# Fitting a nanobody to a PadR domain

The surface this nanobody covered had two parts: a patch of helices with several nonpolar side chains, and a pair of strands with the loop between them. It belongs to a PadR transcription regulator N-terminal domain-containing protein from Alphaproteobacteria.

Target sequence: MDIAAWQTQLRKGAAELAVLSVLGRGERYGLQLLHAVNAAGELVTEGGLYPLLSRLEKSGRIAARWDVPATGNPRKFYTLTDEGRRLAAEMRAGWIAFRTTIATIVEQEDEHGA

Starting nanobody: QVQLVESGGGSVQAGGSLRLSCAASGYTSSIPFIAWFRQAPGKGDERVAVILTNSGLINYADSVKGRFTISQDNAKNTVYLQMNSLKPEDTALYYCASLGERGLDYEWQNWGQGTQVTVSS

Folding the sequences together gives this model.
């Protein structure tokens, strides 16, 4: 596995939690959600986000509503469901434990002959 | 593929009424929205009314509020535009479109050819 493929697996593993976390702070339409998830660095592509949203909606973790502005195109806004909020809380707790475990191993200082 | 066909246009005196029809053919499982647009000579398109067919959400342009009514007949896969208190300014080609997906966004698609409405003073 090359470095790019490895990085893709990391992003893929975190993408669902990131999406649910952003939606926990308020509803978003698809492009707005893409920008919010990627605000601190590219985590998900448009091509990756679309299937993820479809799966989350189909599984009942997010729901959608339509906004019909006076001008411009209708937009599909996504919100967390009760199940989505429950899952996001569980995933966040698991992430914190995982982050701590990995940080302890990977960020350990090298021993020096000082 | 969805196809939309308009009918019911014609000529009428100011203050009169017309009812337009937008008939959908093809399989319609992916048409949650139908909208009516109009284009007057030398002007851009204006969206005059929109309906979300599965929930009944309706929106009108300010220029037609209180005069136009959008409605649907699900048994006939048809959306109507009842136009009352018509003004010469309502003279336009009226046409309908359905909402389709484009990436993470949506846009109007499946444009009909239109039906002419002419309102004389």
């Amino acid at each position: 596995m090359d470095i790019a493929a490895w990085q893709t697996q990391l992003r893929k593993g975190a993408a669902e939690l990131a999406v649910l976390s952003v939606l926990g702070r308020g509803e978003r339409y698809g492009l707005q959600l893409l920008h919010a998830v990627n605000a601190a660095g590219e985590l998900v592509t448009e091509g990756g986000l679309y299937p993820l949203l479809s799966r989350l909606e189909k599984s009942g973790r997010i729901a959608a509503r339509w906004d019909v502005p006076a001008t411009g195109n209708p937009r599909k806004f996504y919100t967390l469901t009760d199940e989505g909020r429950r899952l996001a809380a569980e995933m966040r707790a698991g992430w914190i434990a995982f982050r701590t475990t990995i940080a302890t191993i990977v960020e350990q200082e090298d021993e020096h002959g000082a | 593929q969805v196809q939309l066909v308009e009918s019911g246009g014609g000529s009428v005196q100011a203050g009169g009424s017309l009812r337009l029809s937008c008939a959908a053919s093809g399989y319609t499982s992916s048409i949650p929205f139908i909208a009516w647009f109009r284009q007057a000579p030398g002007k851009g398109d204006e969206r005059v009314a929109v309906i979300l067919t599965n929930s009944g959400l309706i929106n009108y342009a300010d220029s037609v509020k209180g005069r136009f009514t959008i409605s649907q007949d699900n048994a006939k896969n048809t959306v109507y535009l009842q136009m009352n208190s018509l003004k010469p300014e309502d003279t336009a080609l009226y046409y309908c479109a359905s909402l389709g997906e484009r990436g993470l966004d949506y846009e109007w698609q499946n444009w009909g050819q239109g039906t002419q409405v002419t309102v004389s003073s």

Numbering runs sequentially along each chain rather than following an antibody scheme. Every structure and outcome here is a model's prediction, untested by experiment.

Initially, the nanobody's CDR3 reached both the helices and the strands, helped at the strands and loop by CDR1 and CDR2. Its framework residue R47 hydrogen-bonded to the loop's backbone. Each mutant was made from the best design so far, the incumbent, and compared with it. All mutations are in the nanobody.

## 1. L104Y, D105Q, Y106L

In CDR3, L104 lay against the target's G30, L34, E46 and Y50, D105 grazed target R75, and Y106 rested on target W66 and K76. The mutant scored below the starting design. It could not be placed reliably, so contacts offered no explanation.

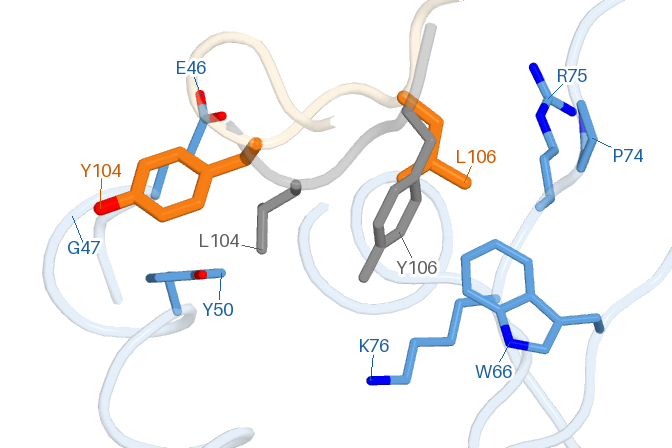
L104Y and Y106L laid onto the earlier pose near target E46, Y50, W66 and K76, with old side chains gray, new ones orange and target residues blue. Throughout, dashed lines are the polar contacts of just the one model drawn; the discussion ignores those that don't recur across predictions.

## 2. D105I

This time D105, with its faint contact to target R75, changed alone. The result was a predicted gain, and the mutant became the incumbent. I105 settled against target L31, while the nanobody's W108 added hydrogen bonds to the target loop. Replacing a charge with a hydrocarbon probably let CDR3 cover more of the nonpolar helical patch.

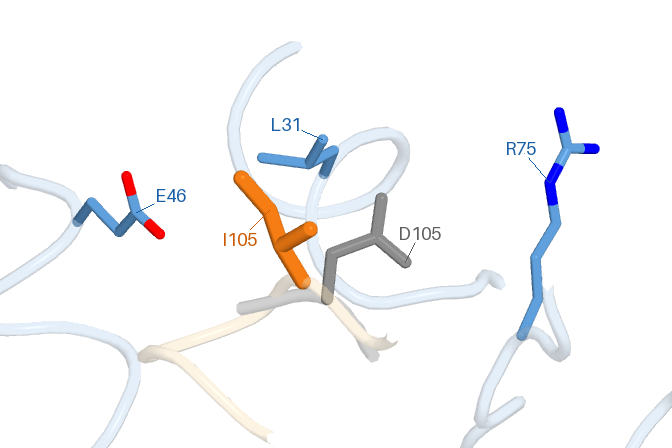
D105I with target L31, E46 and R75.

## 3. V50I, L99F, G103D

CDR2's V50 skimmed target V68. In CDR3, L99 sat on target W66 and P74, and G103 brushed target E46 and Y50. This mutant was expected to be a weaker binder. I50 and F99 touched more of the loop, but the nanobody's L104 lost target L31. Putting D103 near the target's acidic E46 may also have hurt.

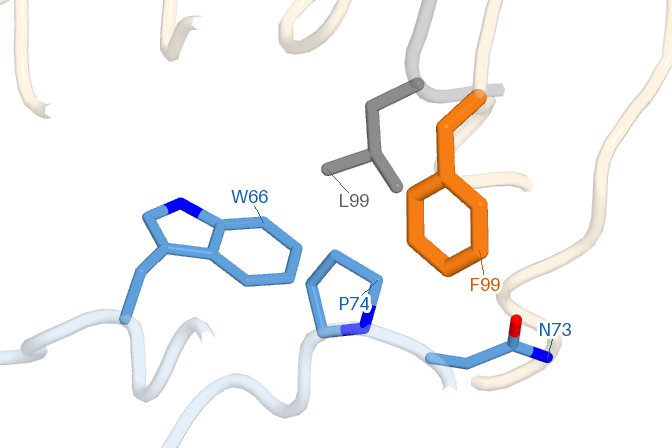
L99F with target W66, N73 and P74.

## 4. F33I, Y106H, E107T

CDR1's F33 covered target W66 and V68, Y106 met target W66 and K76, and E107 leaned on target N73. Changing them brought a predicted loss. I33 traded target V68 for P74, H106 left K76, and T107 hardly reached N73. The nanobody's E101 also lost its hydrogen bond to target Y50, so thinner contact was a plausible cause.

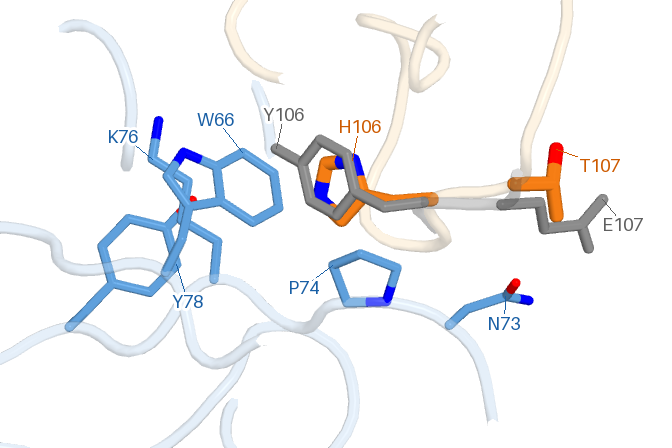
Y106H and E107T with target W66, N73 and K76.

## 5. G103Y, L104W, W108L

G103 lay at the edge of target E46 and Y50, L104 nestled among the helices, and W108 held the target loop at G72, N73 and P74. The mutant scored far below the incumbent. No dependable binding arrangement emerged. Adjacent large rings might have crowded the helices, though shrinking W108 could also have mattered.

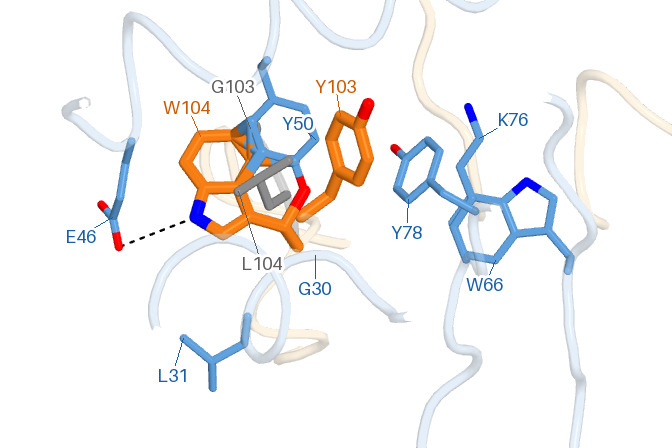
L104W and G103Y with target G30, L31, E46 and Y50.

## 6. P32V, E101D, Y106H

CDR1's P32 had no lasting target contact, E101 hydrogen-bonded to target Y50, and Y106 lay across target W66 and K76. Expected to be a stronger binder, this mutant took over as incumbent. V32 reached target W66, and H106 stayed on that ring while making a backbone hydrogen bond to target N73. D101 formed a salt bridge with target K76, suggesting that the shorter acid was better placed for the lysine. Y106H had also appeared in losing mutant 4, and no single mutation could take the credit.

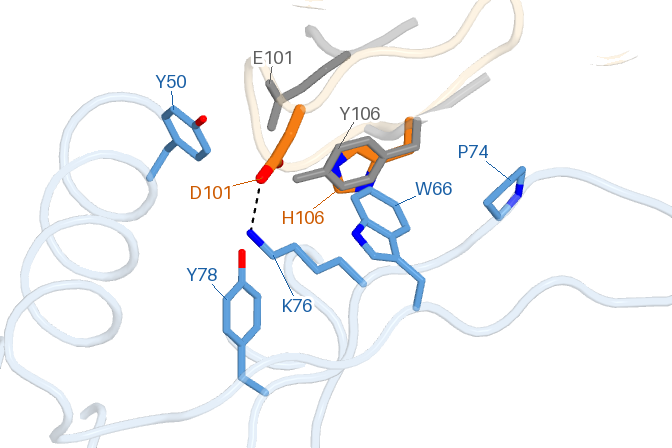
Y106H and E101D with target Y50, W66 and K76.

## 7. F33Y, D101Y, W108V

F33 touched target W66, V68 and P74, D101 paired with target K76, and W108 rested on target P74. A large predicted loss followed. The mutant had no reliable placement, leaving the cause uncertain, but tyrosine could not have supplied the aspartate's salt bridge.

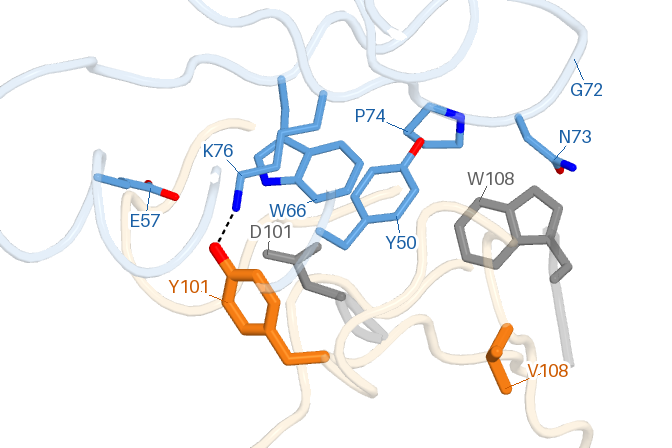
D101Y and W108V with target Y50, W66, P74 and K76.

## 8. F33L, G103P, E107K

F33 spanned target W66, V68 and P74, while G103 and E107 only grazed target Y50 and N73, respectively. The mutant scored below the incumbent. L33 kept the same partners, and P103 and K107 made firmer contact with theirs. However, the nanobody's D101 lost its backbone hydrogen bond to target Y50, perhaps because rigid proline reshaped CDR3.

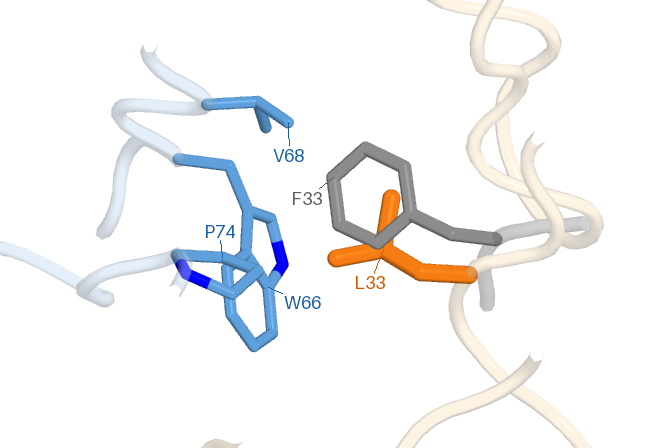
F33L with target W66, V68 and P74.

## 9. F33L, L52D, L99F

F33, CDR2's L52 and L99 all bordered target W66. With them replaced, the mutant was expected to be a much weaker binder. L33 lost target V68, D52 scarcely met W66, and F99 gained no partners. A charged group was probably a poor fit in this nonpolar cluster.

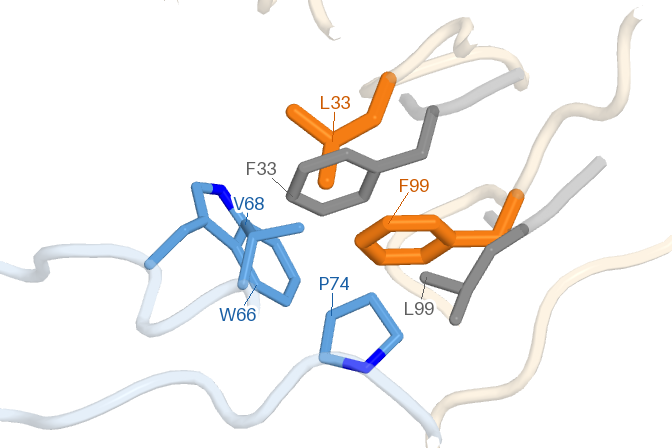
F33L and L99F with target W66, V68 and P74.

## 10. R102W, L104M, H106Y

R102 brushed target Y50, L104 filled the space among target G30, L31, L34, E46, L49 and Y50, and H106 met target W66 and N73. The predicted loss was large. W102 found no stable partner, while Y106 kept histidine's contacts. M104 missed target L31 and L34, and the nanobody's I105 also left L31, suggesting a looser grip on the helices.

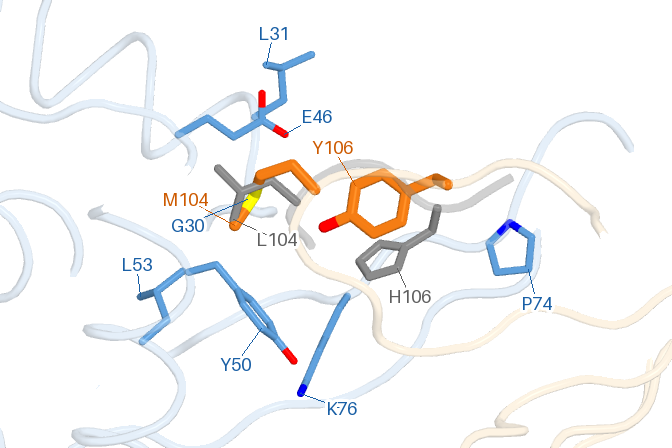
L104M and H106Y with target G30, L31, Y50 and K76.

## 11. H106F

H106 rested on target W66, with a backbone hydrogen bond to target N73. Its replacement scored below the incumbent. F106 kept both interactions and added target K76, so contacts did not explain the drop. A smaller, polar ring may better suit a spot beside that lysine.

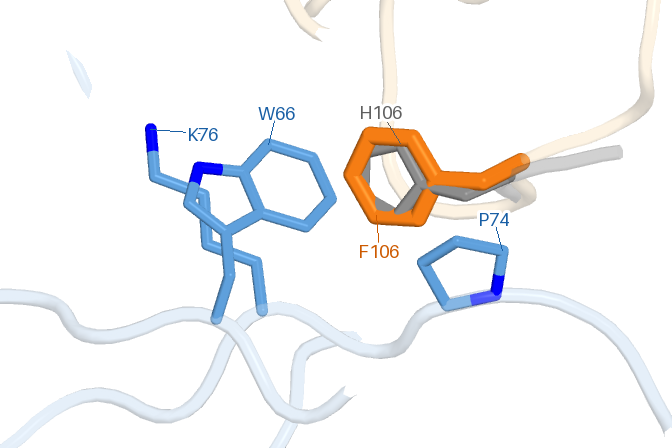
H106F with target W66, P74 and K76.

## 12. L99W, R102W, L104Y

L99 lay on target W66 and P74, R102 skimmed target Y50, and L104 occupied the helical pocket. This aromatic trio scored far below the incumbent. W99 added target N73, but W102 made no persistent contact and Y104 retained only target E46 and Y50. The nanobody's H106 also left target W66, as though extra bulk had displaced CDR3.

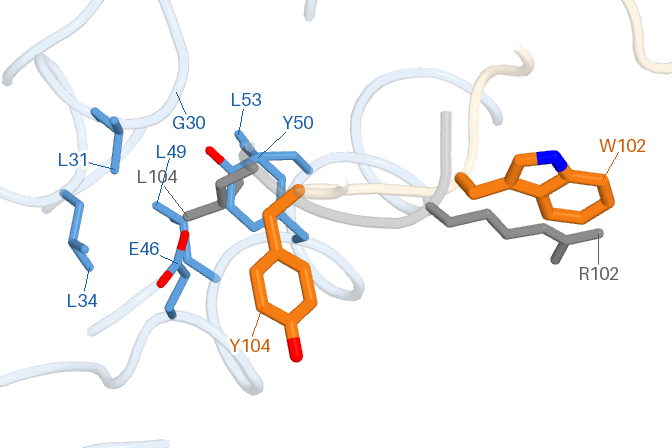
L104Y and R102W with target L31, L34, E46 and Y50.

## 13. N59Y

CDR2's N59 only just reached target V68. The mutant scored about level with the incumbent, which stayed in place. Y59 pressed against V68 and the nanobody's W108 gained hydrogen bonds to the loop, but its L52 left target W66 and its H106 lost a bond to target N73. These shifts may have cancelled out.

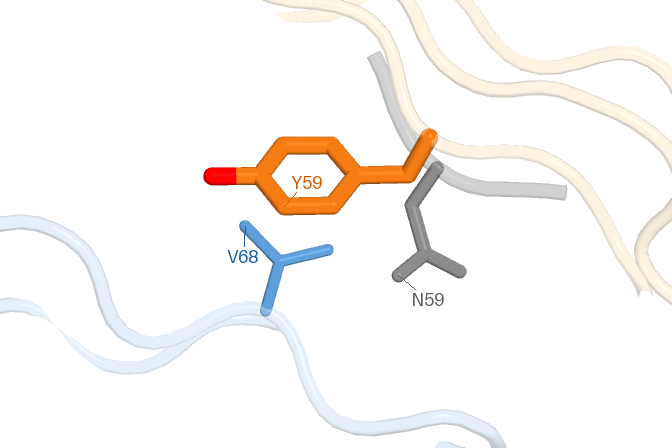
N59Y with target V68.

## 14. L104Y

Here L104, seated among the target's helices, was the only residue changed. The mutant was expected to be a weaker binder. Y104 hydrogen-bonded to target E46 but lost G30, L34 and L49, and the nanobody's I105 came away from target L31. The pocket apparently suited a compact, branched side chain better than a long ring, even one offering a hydrogen bond.

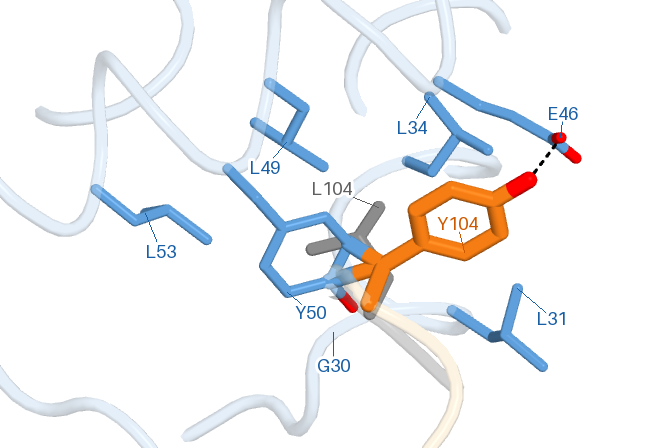
L104Y with target G30, L31, L34, E46, L49 and Y50.

## 15. N54S, G100H, R102H

Neither CDR2's N54 nor CDR3's G100 touched the target consistently, and R102 merely grazed target Y50. The mutant scored above the incumbent and replaced it. The new side chains were no more engaged than the old, so any benefit was probably indirect. Elsewhere, the nanobody's D101 settled against target Y50, its N59 hydrogen-bonded to target V68's backbone, and its W108 to target N73.

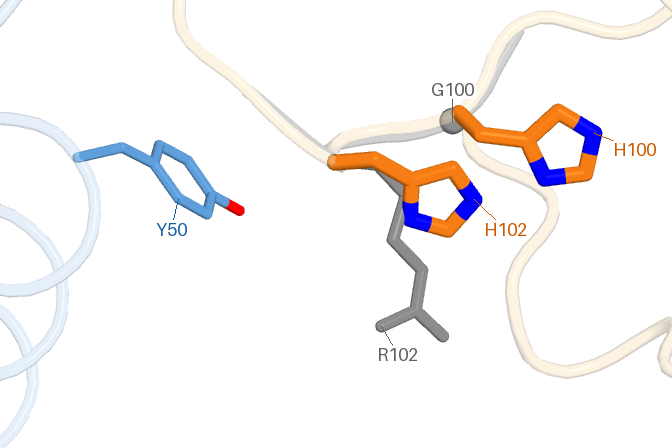
R102H and G100H with target Y50.

## 16. L52I, L57V, L104F

In CDR2, L52 leaned on target W66 and L57 brushed target W66 and V68, while CDR3's L104 sat in the helical pocket. Together the mutations gave a predicted loss. I52 and V57 both drew back from the target. F104 exchanged target L34 for L53, and the nanobody's I105 lost target L31, again hinting that a ring disturbed this region.

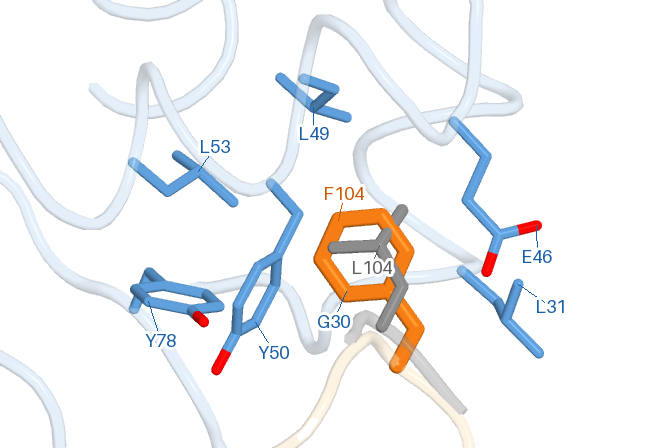
L104F with target G30, L31, L49, Y50 and L53.

## 17. L99F, G103D, L104N

L99 touched target W66 and P74, G103 skimmed target Y50, and L104 lay between the helices. The mutant was expected to be a far weaker binder. F99 kept leucine's partners, but D103 bonded through backbone to target S54, and N104 moved to hydrogen-bond with target S54, E57, K76 and Y78. Those polar contacts apparently could not compensate for vacating the nonpolar pocket.

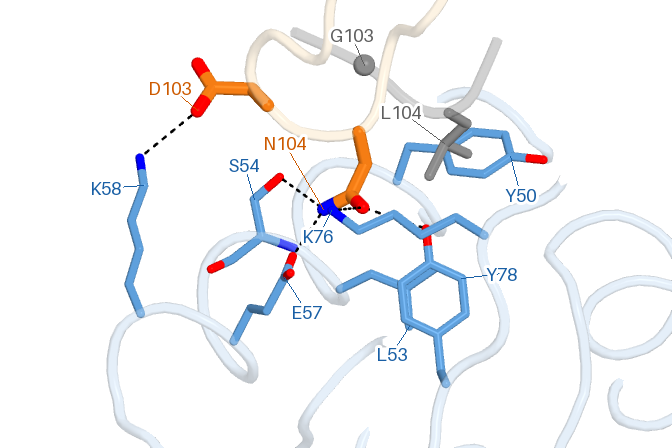
L104N and G103D near target Y50, S54, E57, K76 and Y78, with the old binder laid onto the new pose.

## 18. L57G, L99Y, E107D

L57 lightly touched target W66 and V68, L99 rested on target W66 and P74, and E107 grazed target N73. The outcome was a large predicted loss. G57 and D107 stayed marginal, while Y99 added target N73 and a hydrogen bond to P74's backbone. The contacts did not account for the decline.

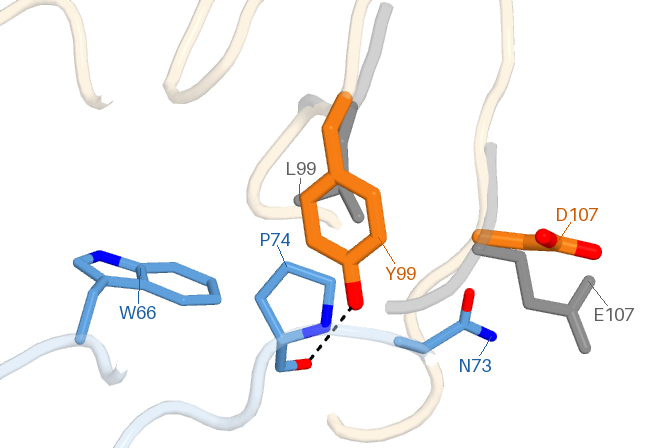
L99Y and E107D with target W66, N73 and P74.

## What this target wants

The best design was mutant 15, carrying P32V, N54S, G100H, E101D, R102H, D105I and Y106H. It scored far above the start, with moderate confidence in its predicted interface.

Final nanobody: QVQLVESGGGSVQAGGSLRLSCAASGYTSSIVFIAWFRQAPGKGDERVAVILTSSGLINYADSVKGRFTISQDNAKNTVYLQMNSLKPEDTALYYCASLHDHGLIHEWQNWGQGTQVTVSS

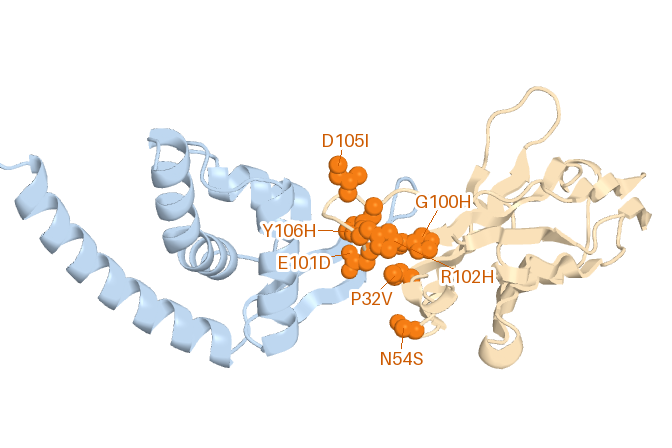
The final complex, with the target pale blue, the nanobody pale orange and side chains that differ from the start as orange spheres.

At the helices, the predictions favored branched hydrocarbons: the nanobody's L104 in the pocket lined by target G30, L31, L34, E46, L49 and Y50, and its I105 against target L31. Every mutant that replaced L104 lost ground, although only tyrosine was tried alone.

Around target W66, V68 and P74, they favored a nonpolar cluster of the nanobody's V32, F33, V50, L52 and L99. Beside it, histidine beat phenylalanine at nanobody position 106, and the short acid D101 paired with target K76. The nanobody's R47, N59, H106 and W108 supplied hydrogen bonds to the target loop.

The predictions argued against rings or a polar side chain at nanobody position 104. More tentatively, since these came only in combinations, they disfavored aromatics at 99, aspartate at 52, and replacing F33, G103 or W108. Extra contacts often accompanied lower scores, so a new one is best weighed against what it displaces.